# Editing a nanobody against a HypC/HybG/HupF family chaperone

The target is a bacterial hydrogenase formation chaperone of the HypC/HybG/HupF family.

Target sequence: MCMAIPSQIRSIDGVNATVECFGVSRVVNLMLLPEPAAVGDYVIVQAGGFAMEKLEPADALEALDYFARVLVEP

Starting nanobody, numbered sequentially along the chain: QVQLQESGGGLVQPGGSLRLSCAASGDYSSIKILGWYRQSPGKQRELVATILSSGKTLHVYSVKGRFTISRENAKNAWYLQMNSLKPEDTGVYYCHAYRDRSAHSWGQGTQVTVSS

Structure prediction before any mutation:
Amino acid sequence: MCMAIPSQIRSIDGVNATVECFGVSRVVNLMLLPEPAAVGDYVIVQAGGFAMEKLEPADALEALDYFARVLVEP
Amino acid sequence: QVQLQESGGGLVQPGGSLRLSCAASGDYSSIKILGWYRQSPGKQRELVATILSSGKTLHVYSVKGRFTISRENAKNAWYLQMNSLKPEDTGVYYCHAYRDRSAHSWGQGTQVTVSS
């Protein structure tokens, strides 16, 4: 559902993180990120549940506002 | 408001390439975001790629490395370069332009068919 849509990290436990996208939480694996992750960061998750890159907050928020309009709201 | 026209679709063999274009006309001066979407028969329209106002691009994993979204401001045009095409890429491709919540528009769609 949320592939290529930013998800926000809500908690981290070892190599795993709980992320949220449009109110839906899921557990993703952080091992493929090229840089350290922290709670509050925005990430792009691939199929298979791996976070692949971090996004700057401004880009993530713009993307989320856009996708809320196009994919969720009529 | 903004009127969009896709072009560049067609029939291509697996492994081939196509370049889709999205041309905008009308009241176009401040489009901030553009997305490419696709729809196969009997399925819902799905996101393919987005280019944000910063120039940052987002691609769904299934097309990452094969498709590239880009923007040419001087021509009021956006592109989707599609390489290494697969049968599962078959569908109608739509561009979507977004300025703000009151100003956004869909194109008419262009058919892409990947078959031997």

All structures and binding outcomes here are computed predictions, not measurements.

## K56→R

K56→R seems not to matter for predicted binding. In the binder's CDR2, K56 forms a salt bridge with target E53 and rests against target L55 and D59. Arginine keeps the charge and these contacts, adding a hydrogen bond to the backbone of target K54 without evident benefit. The starting design remains the parent sequence, the best so far and the base for the next variant.

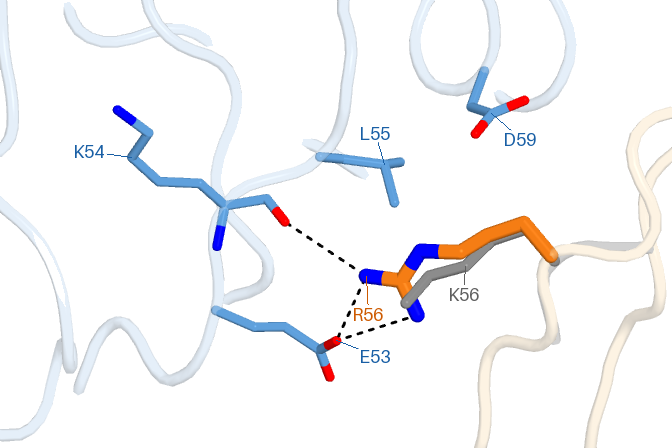
K56→R beside target E53, K54, L55 and D59, with the old side chain gray, the new one orange and target residues blue. Here and below, any dashes link polar atoms that lie close in one sampled model; the discussion ignores those that don't recur across predictions.

## L52→F

Carrying L52→F, the binder is predicted to bind more weakly than the parent sequence. L52, in CDR2, lies against D59 and A63 of a target helix. Phenylalanine leaves D59 and spreads over target E62, A63, Y66 and F67, while binder R101 loses its salt bridge to target D65. The ring touches more of the helix but may be too bulky to sit well, and leucine stays.

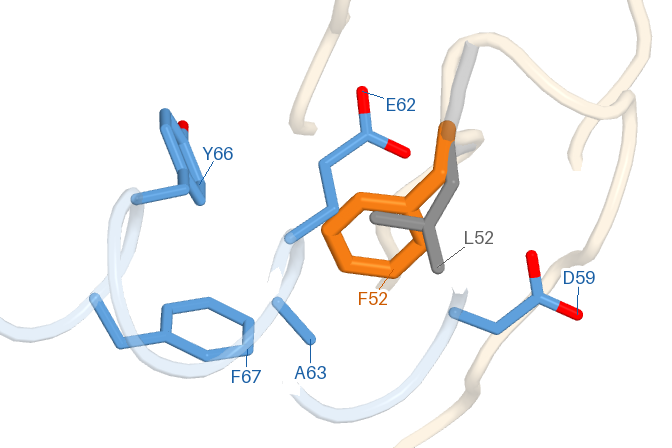
L52→F with target D59, E62, A63, Y66 and F67.

## L52→K, H96→I and H104→D

Applied to the parent sequence, L52→K, H96→I and H104→D strongly disfavor predicted binding. No reliable pose emerges, so only the old contacts offer clues. Lysine puts a charge where leucine meets target A63, and isoleucine cannot make the hydrogen bond from CDR3's H96 to target Y66. H104, also in CDR3, only grazes target R69. Blame cannot be assigned, and all three edits are dropped.

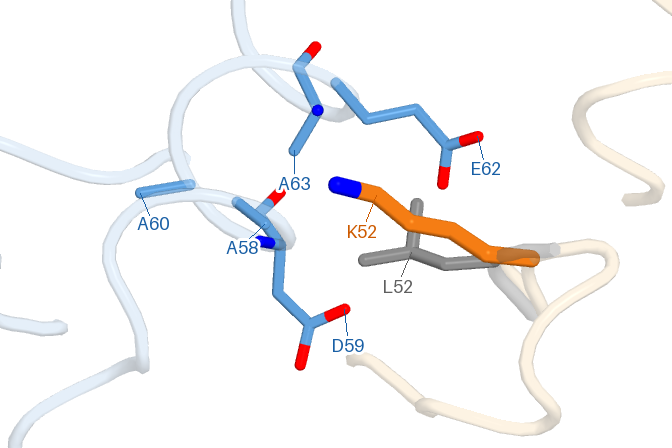
L52→K near target D59, E62 and A63, with the variant laid onto the earlier pose.

## I33→V

With I33→V, predicted affinity is neither raised nor lowered. The smaller valine in CDR1 still sits against target E62 and Y66, so isoleucine's extra carbon appears dispensable. The salt bridge from binder R101 to target D65 disappears here too, which suggests it contributes little. The parent sequence is unchanged.

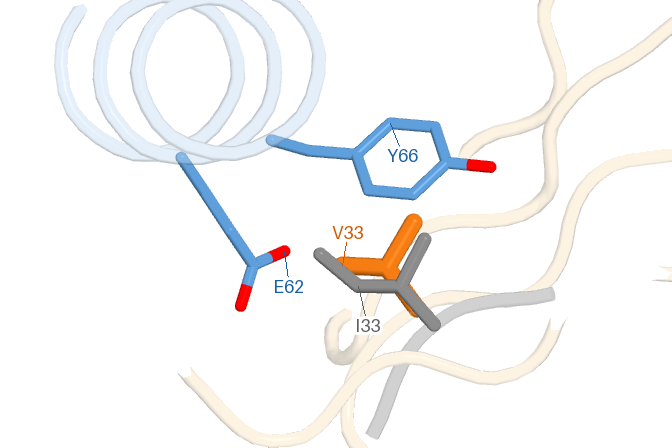
I33→V against target E62 and Y66.

## G35→V, L52→Q and K56→R

Together, G35→V, L52→Q and K56→R seem to hurt predicted binding. Valine at CDR1 position 35 presses on target Y66, which glycine hardly reaches, and binder Y37 and T50 lose packing along the helix. Q52 hydrogen-bonds to target E62 and the D59 backbone but gives up the nonpolar contact with A63. R56 keeps the bridge to target E53 and is neutral alone, so suspicion falls on the other two edits. None is kept.

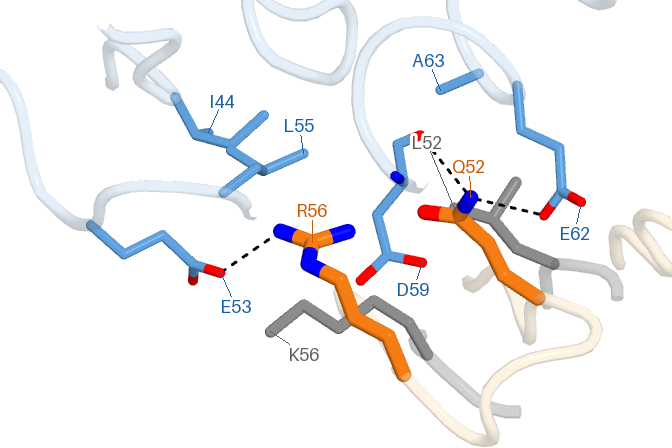
K56→R and L52→Q near target E53, L55, D59, E62 and A63.

## I33→Y, K56→S, Y98→E and S102→Q

With I33→Y, K56→S, Y98→E and S102→Q, the modelled interaction is far weaker than that of the parent sequence. The complex has no dependable pose. Tyrosine may crowd target E62 and Y66, and serine cannot form the salt bridge to target E53. In CDR3, glutamate replaces a ring lying on target Y66 and R69 and brings negative charge near target D65, while S102 has little contact to lose. The set is discarded, its individual effects unresolved.

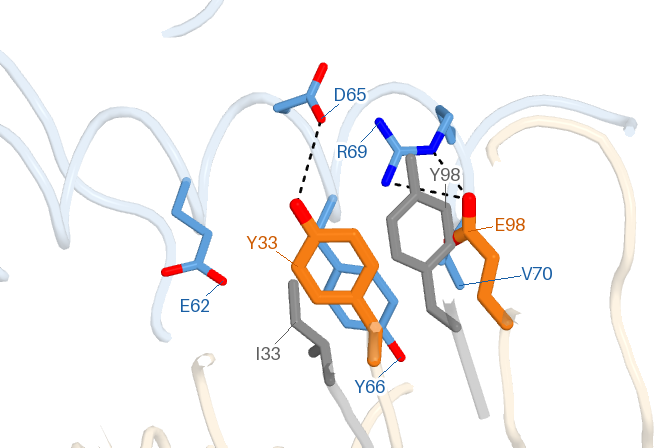
I33→Y and Y98→E near target E62, D65, Y66 and R69.

## G35→E, K56→D, L58→Q and Y98→F

G35→E, K56→D, L58→Q and Y98→F weigh heavily against predicted binding. Again the binder cannot be placed with confidence. Aspartate would face the like charges of target E53 and D59, and glutamate needs room beside target Y66. Glutamine makes CDR2 position 58 polar where leucine covers the hydrophobic target strand residues I44 and L55. Y98→F removes only a hydroxyl, but its effect is hidden among the rest. The parent sequence stands.

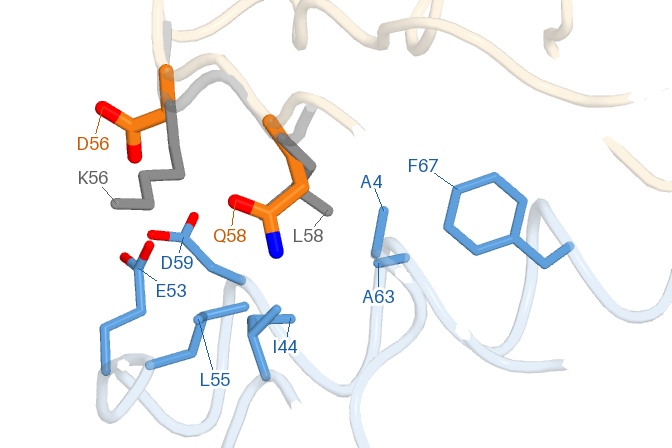
L58→Q and K56→D near target I44, E53, L55 and D59, with the variant laid onto the earlier pose.

## K56→V

Consider K56→V: predicted affinity stays about the same. Valine touches only target D59, giving up both the E53 salt bridge and the L55 contact. An exposed ion pair often contributes little because water competes for both charges, which may explain this tolerance. Lysine is retained.

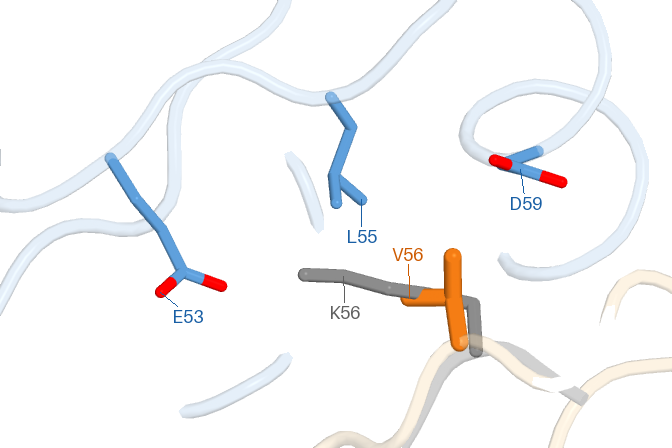
K56→V with target E53, L55 and D59.

## S29→H, I33→V, K56→R and L58→I

S29→H, I33→V, K56→R and L58→I seem to help predicted binding. CDR1 position 29 has no lasting target contact before or after. V33 and R56 make the same contacts as in their neutral single variants. I58 holds on to target I44 and trades L55 for A4, so its branched shape may suit this hydrophobic patch, though no variant isolates it. All four edits enter the new parent sequence.

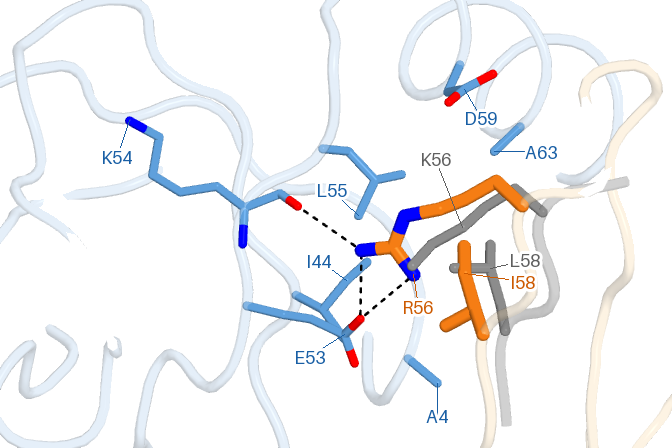
K56→R and L58→I with target A4, I44, E53, K54 and L55.

## S54→R, I58→Y, Y98→D and R101→W

Carrying S54→R, I58→Y, Y98→D and R101→W, the binder has a far weaker predicted interaction than the parent sequence. The pose shifts. In CDR2, R54 turns serine's hydrogen bond with target D59 into a salt bridge, while Y58 leaves target A4 and I44 for P6, A63 and F67. In CDR3, D98 loses tyrosine's packing and its hydrogen bond to target D65, a bond seen in the current parent sequence. W101 removes a like-charge pairing with target R69 and lies on Y66 and R69. These attractive new contacts apparently cannot offset the disruption, and the edits are dropped.

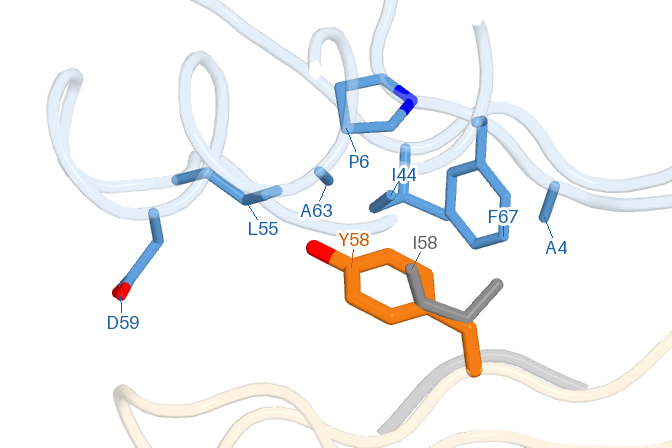
I58→Y among target A4, P6, I44, A63 and F67, with the old binder laid onto the new pose.

## I58→M

Applied alone, I58→M sharply disfavors predicted binding. Methionine keeps target A4 but abandons I44 for P6, A63 and F67, much as tyrosine does. Backbone hydrogen bonds vanish between binder R56 and target K54, and between binder H59 and target Q46. A longer side chain plausibly pulls this stretch of CDR2 out of place against the target's strands. Isoleucine stays.

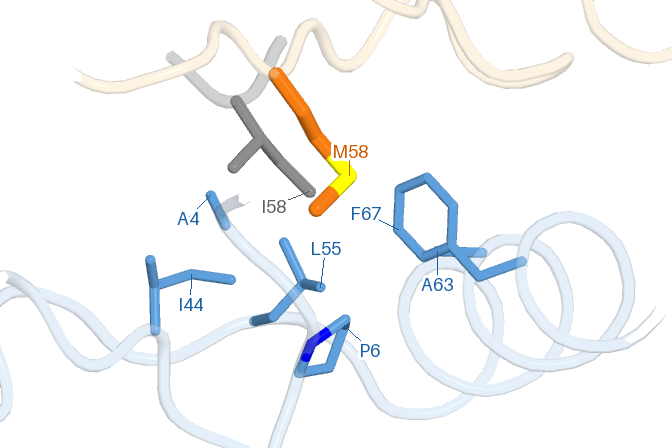
I58→M with target A4, P6, I44, A63 and F67.

## L34→M, G35→R and Y98→F

With L34→M, G35→R and Y98→F, predicted affinity falls steeply. No trustworthy pose is found. In the parent sequence, CDR1 residues L34 and G35 only brush target Y66, and arginine may be too large for the space glycine leaves. Phenylalanine also forfeits the hydrogen bond from Y98 to target D65. The causes cannot be separated, and nothing is carried forward.

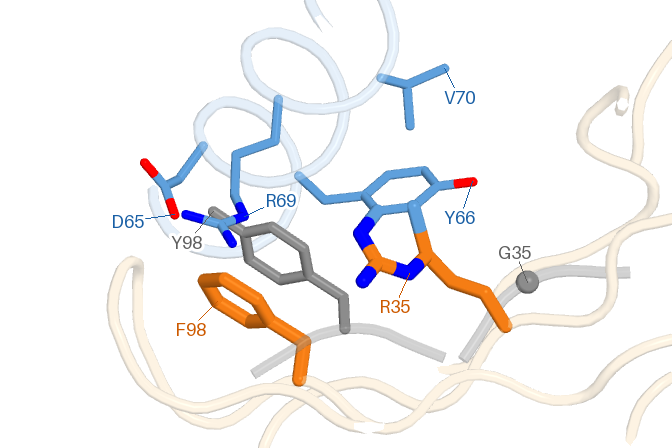
Y98→F and G35→R near target D65, Y66 and R69.

## L52→V, S53→T and R56→K

L52→V, S53→T and R56→K appear to harm predicted binding. V52 still meets target D59 and A63, and T53, its CDR2 neighbor, preserves serine's hydrogen bonds to target E62. K56 loses the bond to the target K54 backbone, but that bond brings no gain when first introduced. The contacts do not clearly explain the decline, and the parent sequence stands.

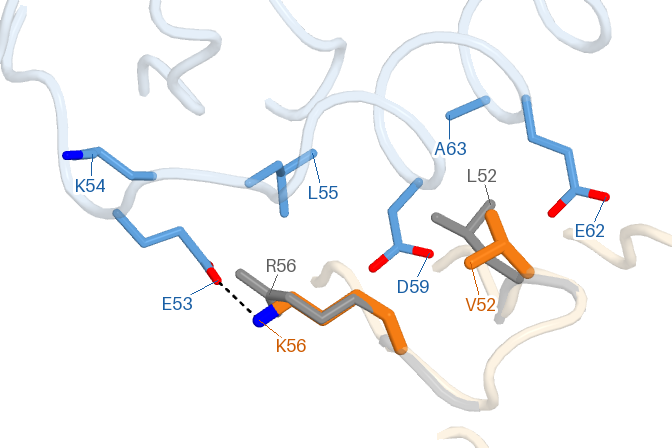
R56→K and L52→V with target E53, K54, D59 and A63.

## S53→I, S54→N, R56→K and Y98→W

The binder carrying S53→I, S54→N, R56→K and Y98→W is predicted to bind far more weakly than the parent sequence. Its pose is too uncertain to read. Isoleucine has no hydroxyl to offer target E62, asparagine changes the reach toward target D59, and tryptophan needs more space beside target D65, Y66 and R69. Any of these could matter more than the conservative return to lysine. All four are dropped.

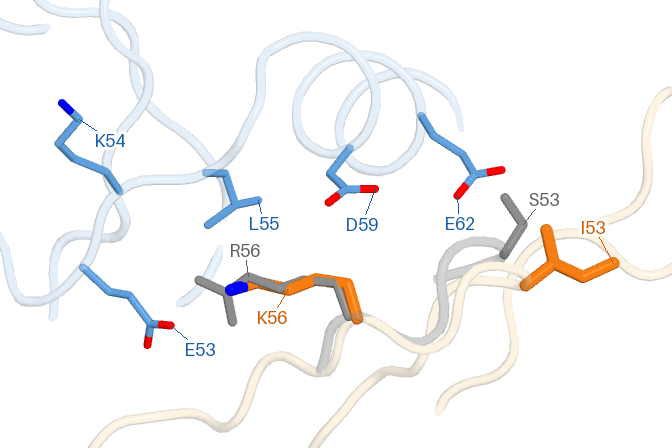
R56→K and S53→I near target E53, K54 and E62, with the variant laid onto the earlier pose.

## G35→A

Applied to the parent sequence, G35→A favors predicted binding. The new methyl group packs against target Y66, probably filling a small gap. The gain comes even though binder T50 loses contact with Y66, and binder Y37 and W106 with target V70. Variants with valine, glutamate or arginine here all fare worse, consistent with limited room, though each carries other edits. A35 joins the parent sequence.

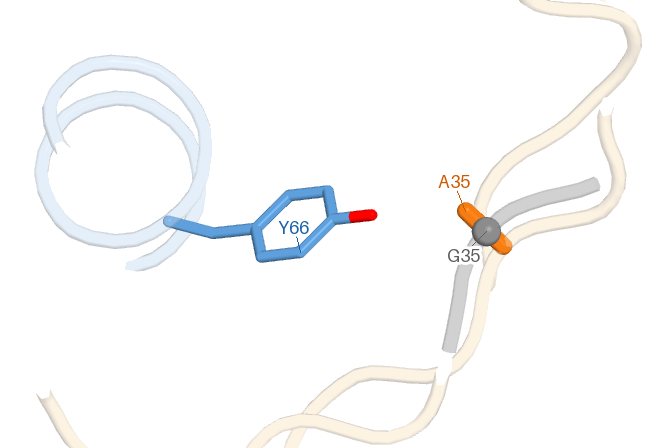
G35→A against target Y66.

## R99→L, D100→S and H104→L

Consider R99→L, D100→S and H104→L, all in CDR3: predicted affinity rises. Positions 99 and 100 make no persistent target contact in either form. L104 exchanges histidine's hydrogen bond to target R69 for broader packing on Y66, R69 and E73. Binder S102 gains a backbone hydrogen bond with R69, and framework W106 now packs against and hydrogen-bonds to E73. Leucine may seat the loop better, but the other edits could also reshape it. All three are kept.

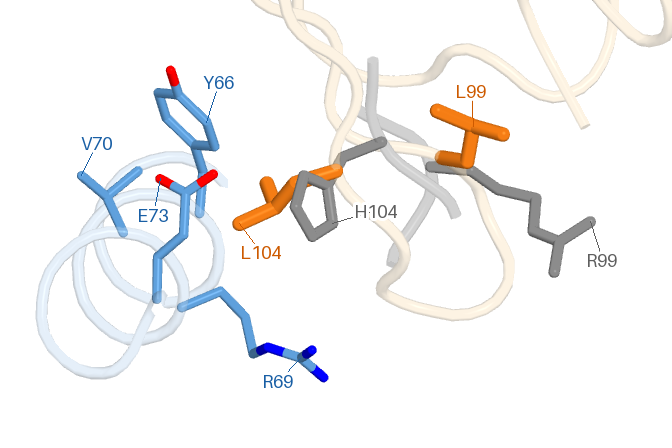
H104→L and R99→L with target Y66, R69, V70 and E73.

## L52→F, R56→K and Y98→R

L52→F, R56→K and Y98→R seem to hurt predicted binding badly. F52, already unfavorable alone, now touches target L55, D59 and A63, and K56 loses the bond to the target K54 backbone. R98 forms a salt bridge with target D65 but sits close to the positive R69. Binder S102 and W106 lose their new contacts with target R69 and E73. Bulk at 52 and repulsion at 98 may both contribute, and the edits are not kept.

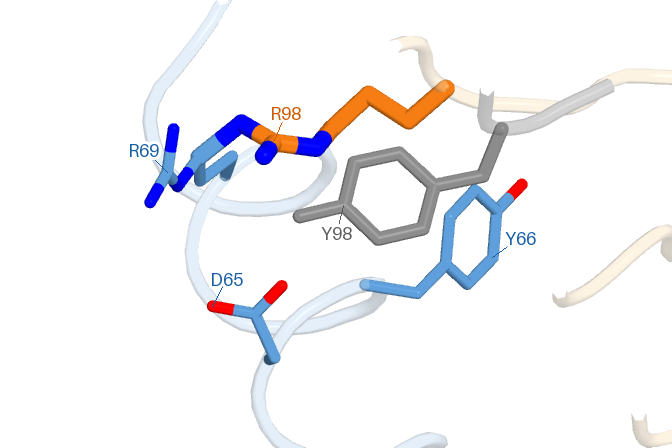
Y98→R with target D65, Y66 and R69.

## What the predictions favor

The best design carries S29→H, I33→V, G35→A, K56→R, L58→I, R99→L, D100→S and H104→L. Its modelled interface is confident, and its predicted binding is far better than that of the starting nanobody.

Final sequence: QVQLQESGGGLVQPGGSLRLSCAASGDYHSIKVLAWYRQSPGKQRELVATILSSGRTIHVYSVKGRFTISRENAKNAWYLQMNSLKPEDTGVYYCHAYLSRSALSWGQGTQVTVSS

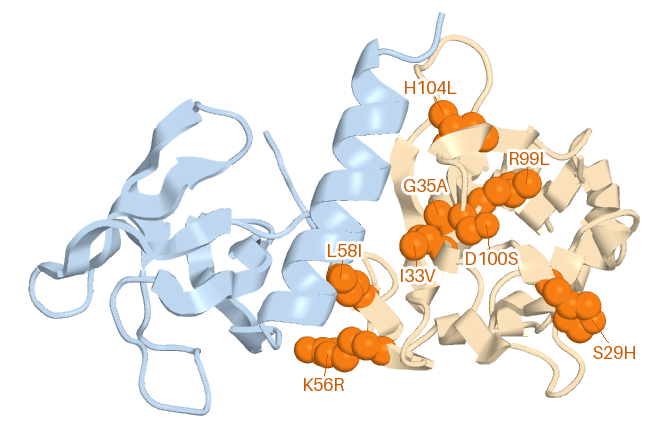
The final complex, with the target pale blue, the binder pale orange and the side chains that differ from the start as orange spheres.

The predictions favor close packing around target Y66. Alanine at binder position 35 is the only edit shown to help on its own. Valine or isoleucine suits 33, Y37 and H96 supply hydrogen bonds to Y66, and L104 belongs to a favorable CDR3 set that extends contact to target E73. Tyrosine is the safest choice at 98, between the opposite charges of target D65 and R69. Every variant replacing it fares far worse, although always alongside other edits.

In CDR2, the predictions favor leucine at 52 against target A63, small hydroxyl side chains at 53 and 54 for target E62 and D59, and isoleucine at 58 on target A4 and I44. Position 56 is more forgiving, accepting lysine, arginine or valine. The clearest things to avoid are phenylalanine at 52 and methionine at 58, with large or charged residues at 35 also suspect. On this target, side chains of the right shape appear to count for more than added salt bridges.